Interviewer: The target is an acylphosphatase from Bacillales.

Target sequence: MVRKKVTFSGRVQKVGFRLEIYCISQRMKLTGWVKNLKDGSVEAELQGEESQIYFLVNCMQSLKRASVKKMTITELPISEGEENFTIVG

Starting binder: MLRLTIKVLSKKGLLGSKREIESAGVFAGDGLAFAKASDIKNERKFYKKLKKVFPNIKRSDVRRIAREIRRVVEENPNEKLAEAELEVPQ

Predicted structure:
């Protein structure tokens, strides 16, 4: 069980990017959230099994309808008792 | 027939050799079965993972999926995430 903050930069807004993260997270039972940032990037916090988070991140980097130019990942403390994955904004 | 989309994550092996499978996701409709390399190498474990999401899947289908995972990685040596499609009976 780990928690990561991931920021995706590039052509990642208005291409179904947040919805894709949400759908994969729901199916994998990852918890956290995703939102669009004002600078055009997409920011997510993902909590769950590390190999599943890594798989999700690579799926997003390969998403053909988007163009991920930069990605950053930082470790976060676990949020105890978190049960849902939500699209915040 | 159930159409599966298979996405396979791999990494380069030691000394720049052939890619090594890390994990795979098998997608159909709203379903996603996730498996690590250790699950994929073990037919019984892989069957259990797939059966939870696709209840009509047969052991022969599991062997076909495992074979397709290996093939797509071998045929795409420069792709970290490779994709294939496979149809199985319902």
């Amino acid at each position: 069980m780990v928690r990561k903050k991931v920021t995706f930069s590039g052509r990642v807004q208005k291409v179904g990017f947040r919805l894709e993260i949400y759908c994969i997270s729901q199916r994998m039972k990852l918890t956290g959230w995703v939102k669009n940032l004002k600078d055009g990037s997409v920011e997510a916090e993902l909590q769950g099994e590390e190999s599943q988070i890594y798989f999700l991140v690579n799926c997003m980097q390969s998403l053909k309808r988007a163009s991920v130019k930069k990605m950053t990942i930082t470790e976060l403390p676990i949020s105890e008792g978190e049960e849902n994955f939500t699209i915040v904004g | 027939m159930l159409r599966l989309t298979i996405k396979v994550l791999s990494k380069k092996g030691l000394l720049g050799s052939k890619r090594e499978i890390e994990s795979a996701g098998v997608f159909a409709g709203d379903g996603l079965a996730f498996a690590k390399a250790s699950d994929i190498k073990n037919e019984r474990k892989f069957y259990k993972k797939l059966k939870k999401v696709f209840p009509n899947i047969k052991r022969s289908d599991v062997r076909r999926i495992a074979r397709e995972i290996r093939r797509v990685v071998e045929e795409n040596p420069n792709e970290k995430l490779a994709e294939a499609e496979l149809e199985v009976p319902q």

Designer: Every structure and binding effect here is computed, and none is measured.

Interviewer: Assuming a candidate with binder leucine 9 to isoleucine were built, would it beat the starting design?

Designer: Probably not; it is predicted to fall far short. Leu9, in the first strand, rests against target Tyr54, Phe55 and Asn58, while the variant has no dependable placement. Isoleucine is equally greasy but branches closer to the backbone, which may fit poorly here.

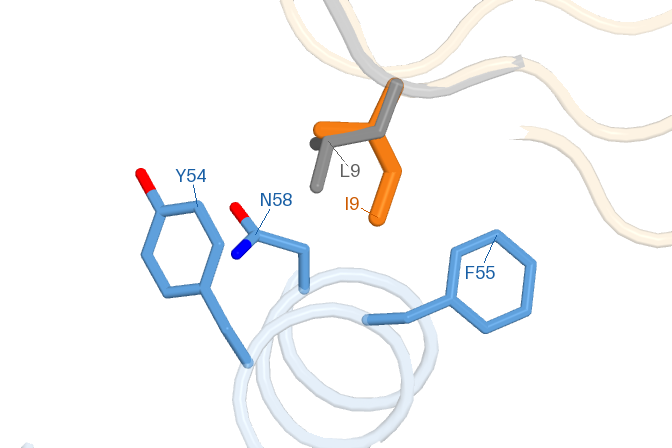
Leucine 9 to isoleucine on the earlier pose, with the old side chain gray, the new one orange, and target Tyr54, Phe55 and Asn58 blue. Only one of the repeated predictions is pictured each time, with dashes for its possible hydrogen bonds; only those that persist from model to model count as bonds in the text.

Interviewer: Tighter or looser binding after lysine 36 to proline?

Designer: Much looser, by prediction. Binder Lys36, in the fourth strand, forms a salt bridge with target Glu49. Proline removes the charge and may distort the strand, and the binder no longer docks convincingly.

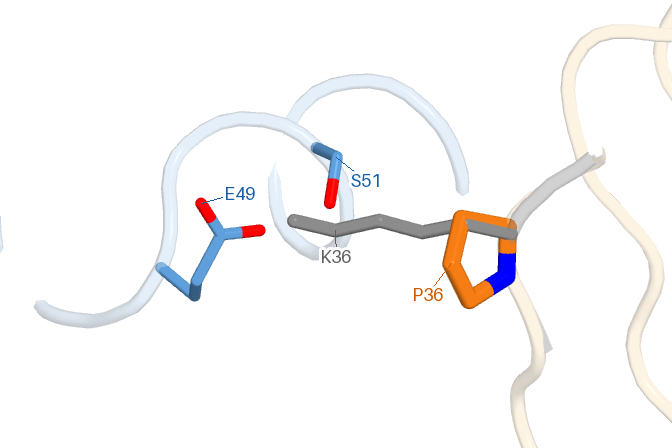
Lysine 36 to proline, with target Glu49 and Ser51.

Interviewer: After phenylalanine 34 to tyrosine plus leucine 81 to glutamate, how well does it bind?

Designer: Probably about as well as before, but in a different pose. Originally, binder Phe34 meets target Met28, Ser51, Gln52 and Phe55, while Leu81 meets target Cys59 and Ser62. Now Tyr34 lies against target Val15, Gly16 and Leu19, and Glu81 touches target Ile87, hydrogen bonding to its backbone. Added polarity may disfavor the original site. Neither substitution is kept.

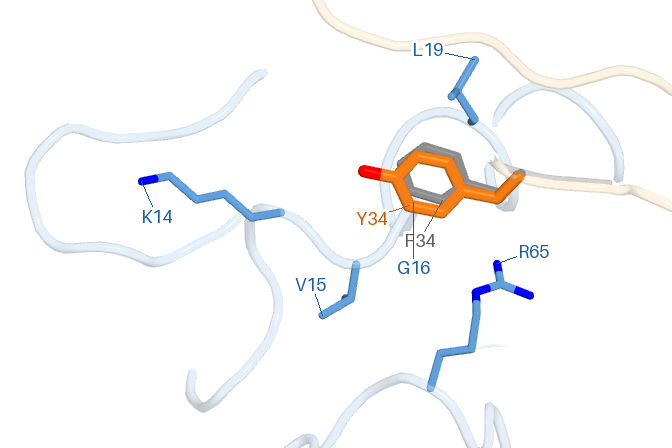
Phenylalanine 34 to tyrosine, with the old binder laid onto the new pose near target Val15, Gly16 and Leu19.

Interviewer: How is binding affected by serine 38 to lysine?

Designer: Positively, the prediction says. Neither residue at this position in the binder's first helix makes lasting contact with the target, so contacts don't explain the gain. This becomes the best design so far, and Lys38 carries forward.

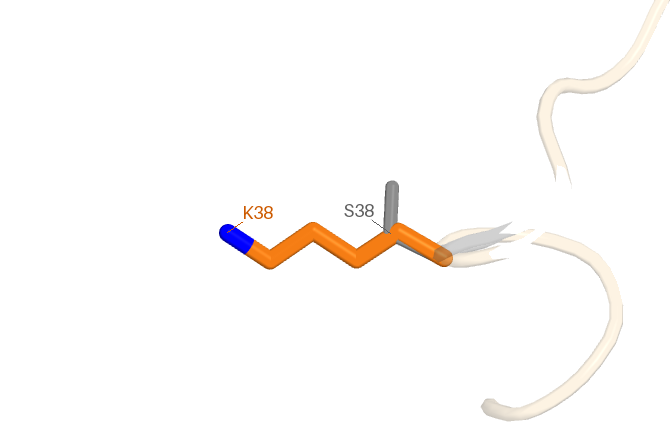
Serine 38 to lysine, with no target residue close enough to show.

Interviewer: Would a candidate with leucine 32 to phenylalanine beat that design?

Designer: Probably not; its predicted binding is far weaker. Leu32, in the binder's fourth strand, nestles against target Arg27 and Met28. With phenylalanine, no reliable complex emerges. The ring is still hydrophobic, but may be too bulky or rigid for the space.

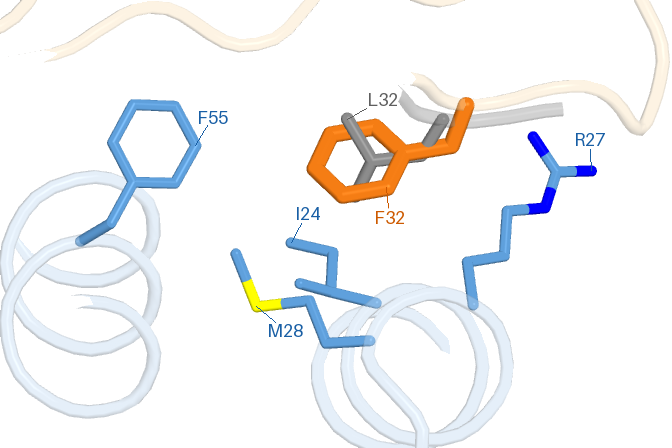
Leucine 32 to phenylalanine, with target Ile24, Arg27, Met28 and Phe55.

Interviewer: Tighter or looser with glycine 31 to aspartate and lysine 80 to histidine?

Designer: Far looser, as modelled. Binder Gly31 only grazes target Arg27, while Lys80, in a loop, touches and hydrogen bonds to target Asn58. The variant's placement is uncertain. Losing glycine's flexibility or lysine's reach could be responsible, but the pair can't be separated.

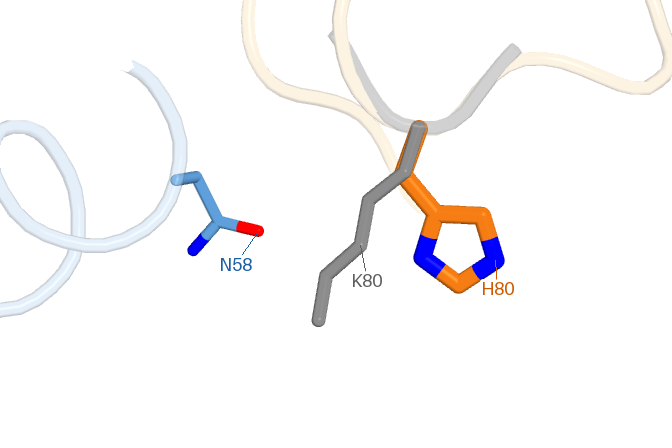
Lysine 80 to histidine on the earlier pose, with target Asn58.

Interviewer: How well does it bind after leucine 32 to glutamate?

Designer: Probably much less well. Glutamate could in principle pair with target Arg27, but the prediction finds no clear docking. Leucine's nonpolar contact with target Arg27 and Met28 seems more valuable, and partly burying a charge is costly.

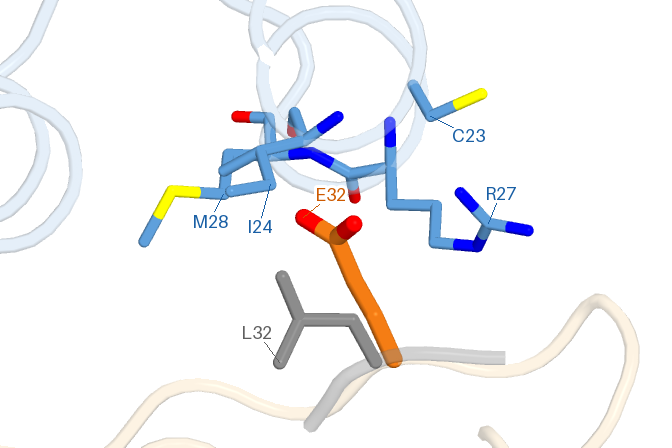
Leucine 32 to glutamate on the earlier pose, with target Ile24, Arg27 and Met28.

Interviewer: What does phenylalanine 34 to leucine do to binding?

Designer: It is predicted to harm it badly. The binder's ring, in the fourth strand, spans target Met28, Ser51, Gln52 and Phe55, and the leucine version has no settled position. A smaller side chain without a flat face probably can't cover that patch.

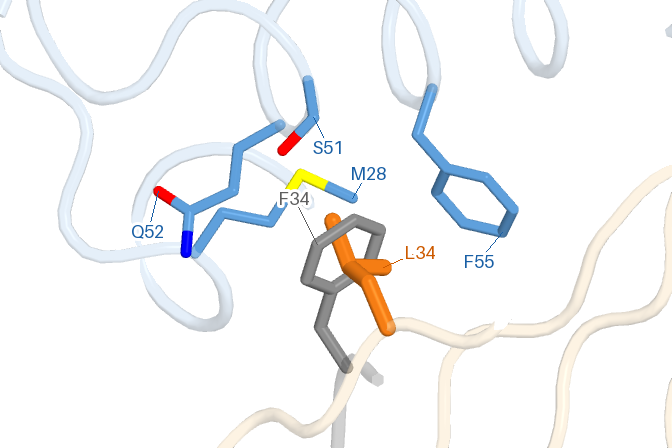
Phenylalanine 34 to leucine, with target Met28, Ser51, Gln52 and Phe55.

Interviewer: Suppose a candidate has phenylalanine 27 to tyrosine and lysine 36 to serine. Would it beat the best design so far?

Designer: Probably not; it should bind far worse. Binder Phe27, in the third strand, leans on target Phe55, and Lys36 pairs with target Glu49. One gains a hydroxyl, the other loses its charge, and either could explain why the docking becomes unreliable.

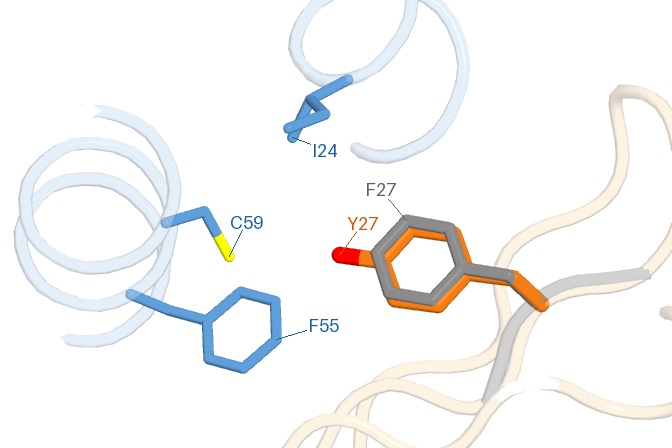
Phenylalanine 27 to tyrosine on the earlier pose, with target Ile24, Phe55 and Cys59.

Interviewer: Tighter or looser after lysine 7 to methionine?

Designer: Much looser is the prediction. Lys7, in the binder's first strand, lies against target Phe55. Methionine is similarly long, yet gives no trustworthy complex. Lysine's positive charge may matter, as such charges can interact favorably with aromatic rings.

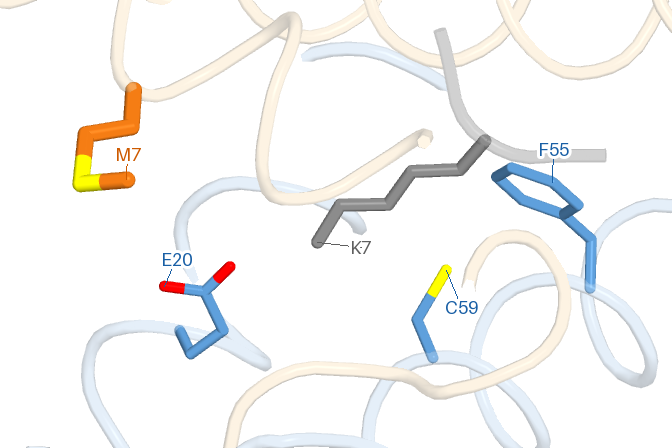
Lysine 7 to methionine on the earlier pose, with target Glu20, Phe55 and Cys59.

Interviewer: After aspartate 30 to tyrosine, how well does it bind?

Designer: Probably far less well. Asp30, in a binder loop, holds target Arg27 through both a backbone hydrogen bond and a salt bridge. Tyrosine can't supply the negative charge and its bulk may disturb the loop, which could be why the binder's placement becomes doubtful.

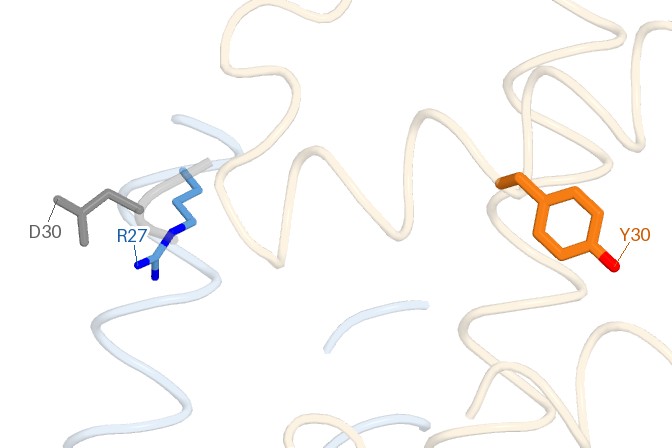
Aspartate 30 to tyrosine on the earlier pose, with target Arg27.

Interviewer: How is binding affected by leucine 9 to proline?

Designer: Very positively, as computed. Pro9 keeps leucine's contacts with target Phe55 and Asn58. Elsewhere, binder Glu22 gains a hydrogen bond to target Asn58, Leu81 now touches that residue too, and Lys36 meets target Ser51, while Lys80 stops resting against Asn58. The compact ring may let the surfaces settle together in a way neither leucine nor isoleucine allows. This is now the best design so far, with Pro9 and Lys38.

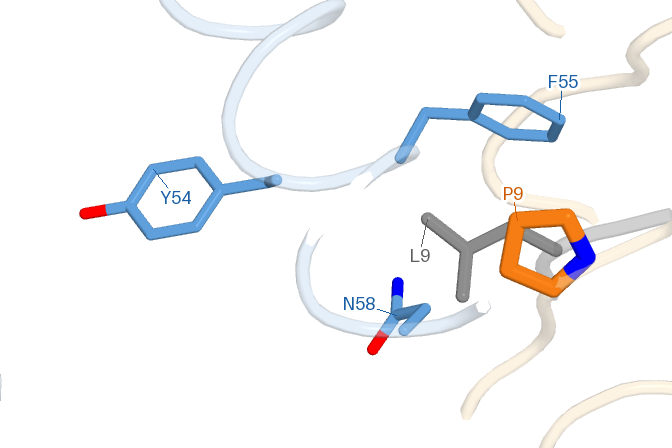
Leucine 9 to proline, with target Tyr54, Phe55 and Asn58.

Interviewer: If lysine 7 to glutamine were added, would the candidate beat that one?

Designer: Probably not; it is expected to trail by a long way. Binder Lys7 still contacts target Phe55, and glutamine leaves the complex ill defined. Both neutral replacements, one greasy and one polar, fare badly, which suggests that the charge counts.

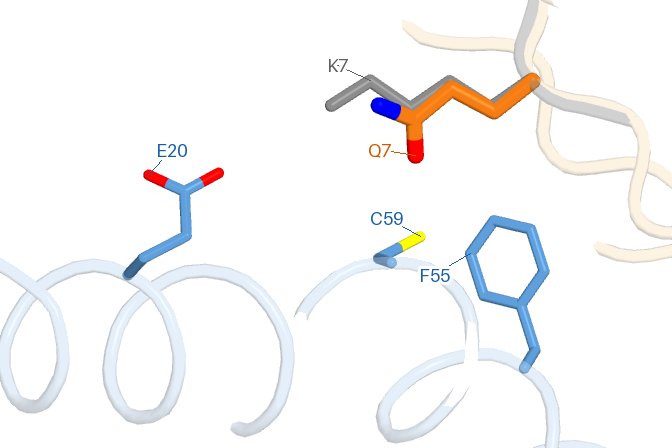
Lysine 7 to glutamine on the earlier pose, with target Glu20, Phe55 and Cys59.

Interviewer: Tighter or looser after leucine 32 to glutamate, with Pro9 in place?

Designer: Far looser again, by prediction. Binder Leu32 now touches target Phe55 as well as Arg27 and Met28, and glutamate once more yields no credible docking. This largely nonpolar spot seems to suit a carboxylate poorly in either background.

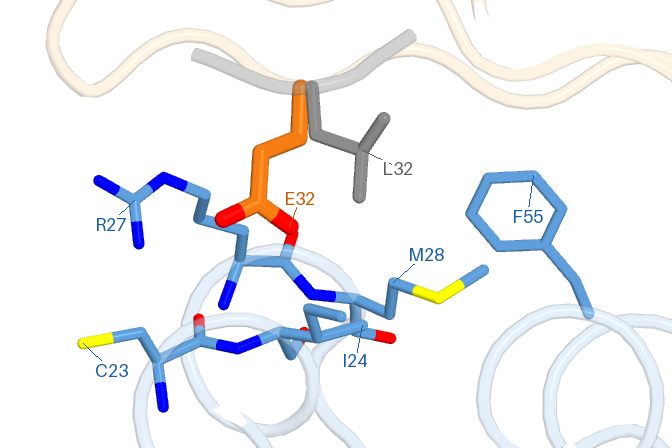
Leucine 32 to glutamate on the earlier pose, with target Ile24, Arg27, Met28 and Phe55.

Interviewer: How well does it bind with phenylalanine 27 to asparagine and lysine 36 to glutamate?

Designer: Probably much less well. Binder Phe27 contacts target Phe55 and Lys36 contacts target Ser51, whereas the variant can't be placed with confidence. Asparagine gives up the ring, and glutamate may be repelled by nearby target Glu49. Either or both could be to blame.

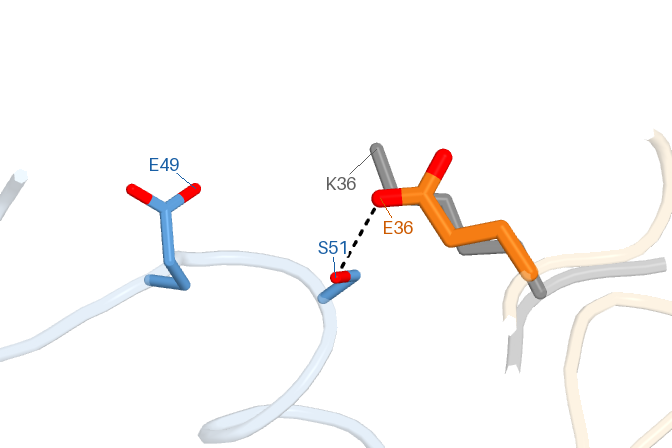
Lysine 36 to glutamate, with target Glu49 and Ser51.

Interviewer: How do glutamate 22 to glutamine and glycine 29 to alanine affect binding?

Designer: Negatively, and the predicted drop is large. Both sit in binder loops: Glu22 hydrogen bonds to target Asn58, and Gly29 makes a backbone hydrogen bond with target Arg27. The variant has no firm docking. Glutamine may bond more weakly, or alanine may strain the loop, but neither is tested alone.

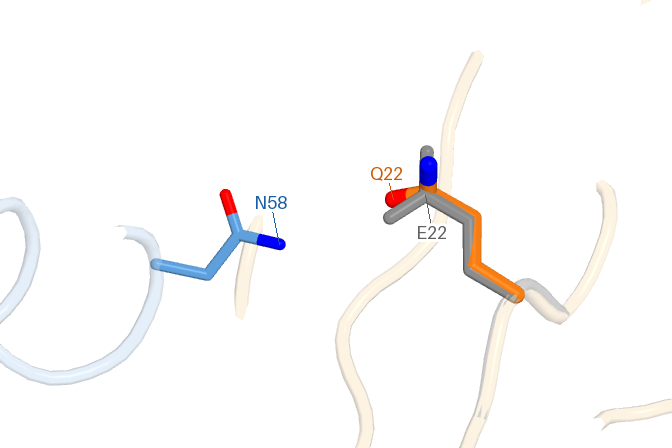
Glutamate 22 to glutamine on the earlier pose, with target Asn58.

Interviewer: Would a candidate with alanine 24 to valine and lysine 41 to serine beat the best design so far?

Designer: Most likely, yes; it is predicted to bind better. Binder position 24, in the third strand, only brushes target Phe55 before and after, and position 41, in the first helix, has no persistent contact either way. Valine generally favors strands, but the contacts offer no explanation, and neither substitution can be credited alone. Both carry forward.

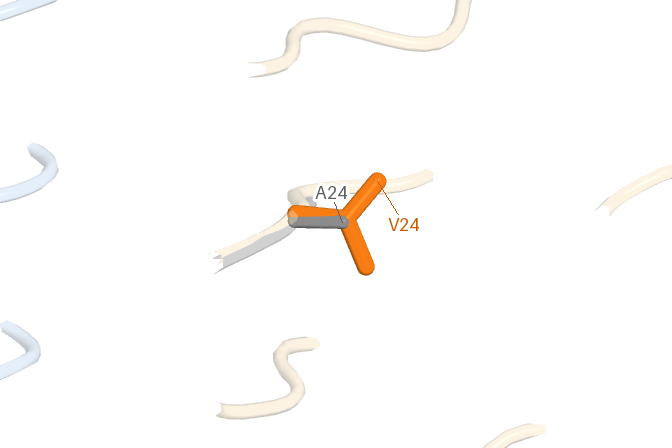
Alanine 24 to valine, with no target residue close enough to show.

Interviewer: Tighter or looser after phenylalanine 27 to serine?

Designer: Much looser, as modelled. Without the binder's ring against target Phe55, no convincing complex appears. Unlike the earlier substitutions here, this one stands alone, so it points to Phe27 itself. Small, polar serine probably leaves a gap.

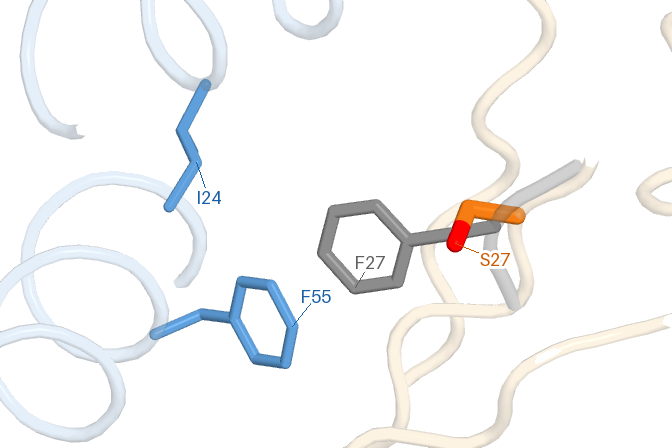
Phenylalanine 27 to serine on the earlier pose, with target Ile24 and Phe55.

Interviewer: After serine 23 to proline, how well does it bind?

Designer: Probably far less well. Binder Ser23, in the third strand, hardly meets target Phe55, yet proline makes the docking uncertain. Lost contact explains little. Proline may instead distort the strand that carries Phe27, since its effect depends on the local backbone shape.

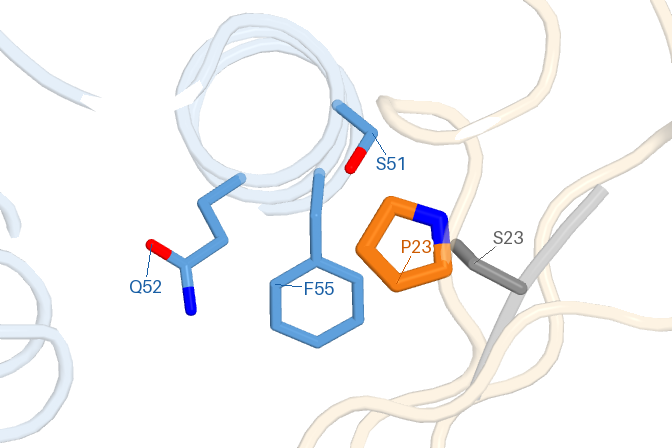
Serine 23 to proline on the earlier pose, with target Ser51, Gln52 and Phe55.

Interviewer: Which design comes out best overall?

Designer: The one with leucine 9 to proline, alanine 24 to valine, serine 38 to lysine and lysine 41 to serine. It is predicted to bind far better than the start, and its interface is modelled with confidence.

Final binder: MLRLTIKVPSKKGLLGSKREIESVGVFAGDGLAFAKAKDISNERKFYKKLKKVFPNIKRSDVRRIAREIRRVVEENPNEKLAEAELEVPQ

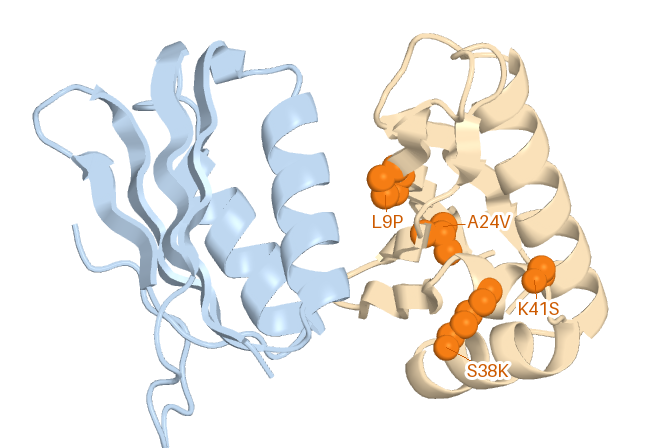
The whole final complex, with the target pale blue, the binder pale orange and side chains that differ from the start as orange spheres.

Interviewer: What does this target want from a binder?

Designer: The predictions favor a close-fitting sheet against its helices, centered on target Phe55. Around that ring, they favor an aromatic phenylalanine at binder positions 27 and 34, leucine at 32, positively charged lysine at 7 and compact proline at 9.

At the edges, the favored design holds target Arg27 with binder Gly29 and acidic Asp30, and pairs target Glu49 with binder Lys36. Binder Glu22 hydrogen bonds to target Asn58, while nonpolar Leu81 covers target Asn58, Cys59 and Ser62. The evidence for positions 22, 29 and 81 comes only from contacts and paired substitutions.

The predictions disfavor shrinking the two rings, putting extra bulk or negative charge at 32, and neutralizing 7 or 30. They also disfavor isoleucine at 9 and proline at 23 or 36. Positions with little target contact can still help, but at the interface even chemically similar replacements can bring a large predicted loss.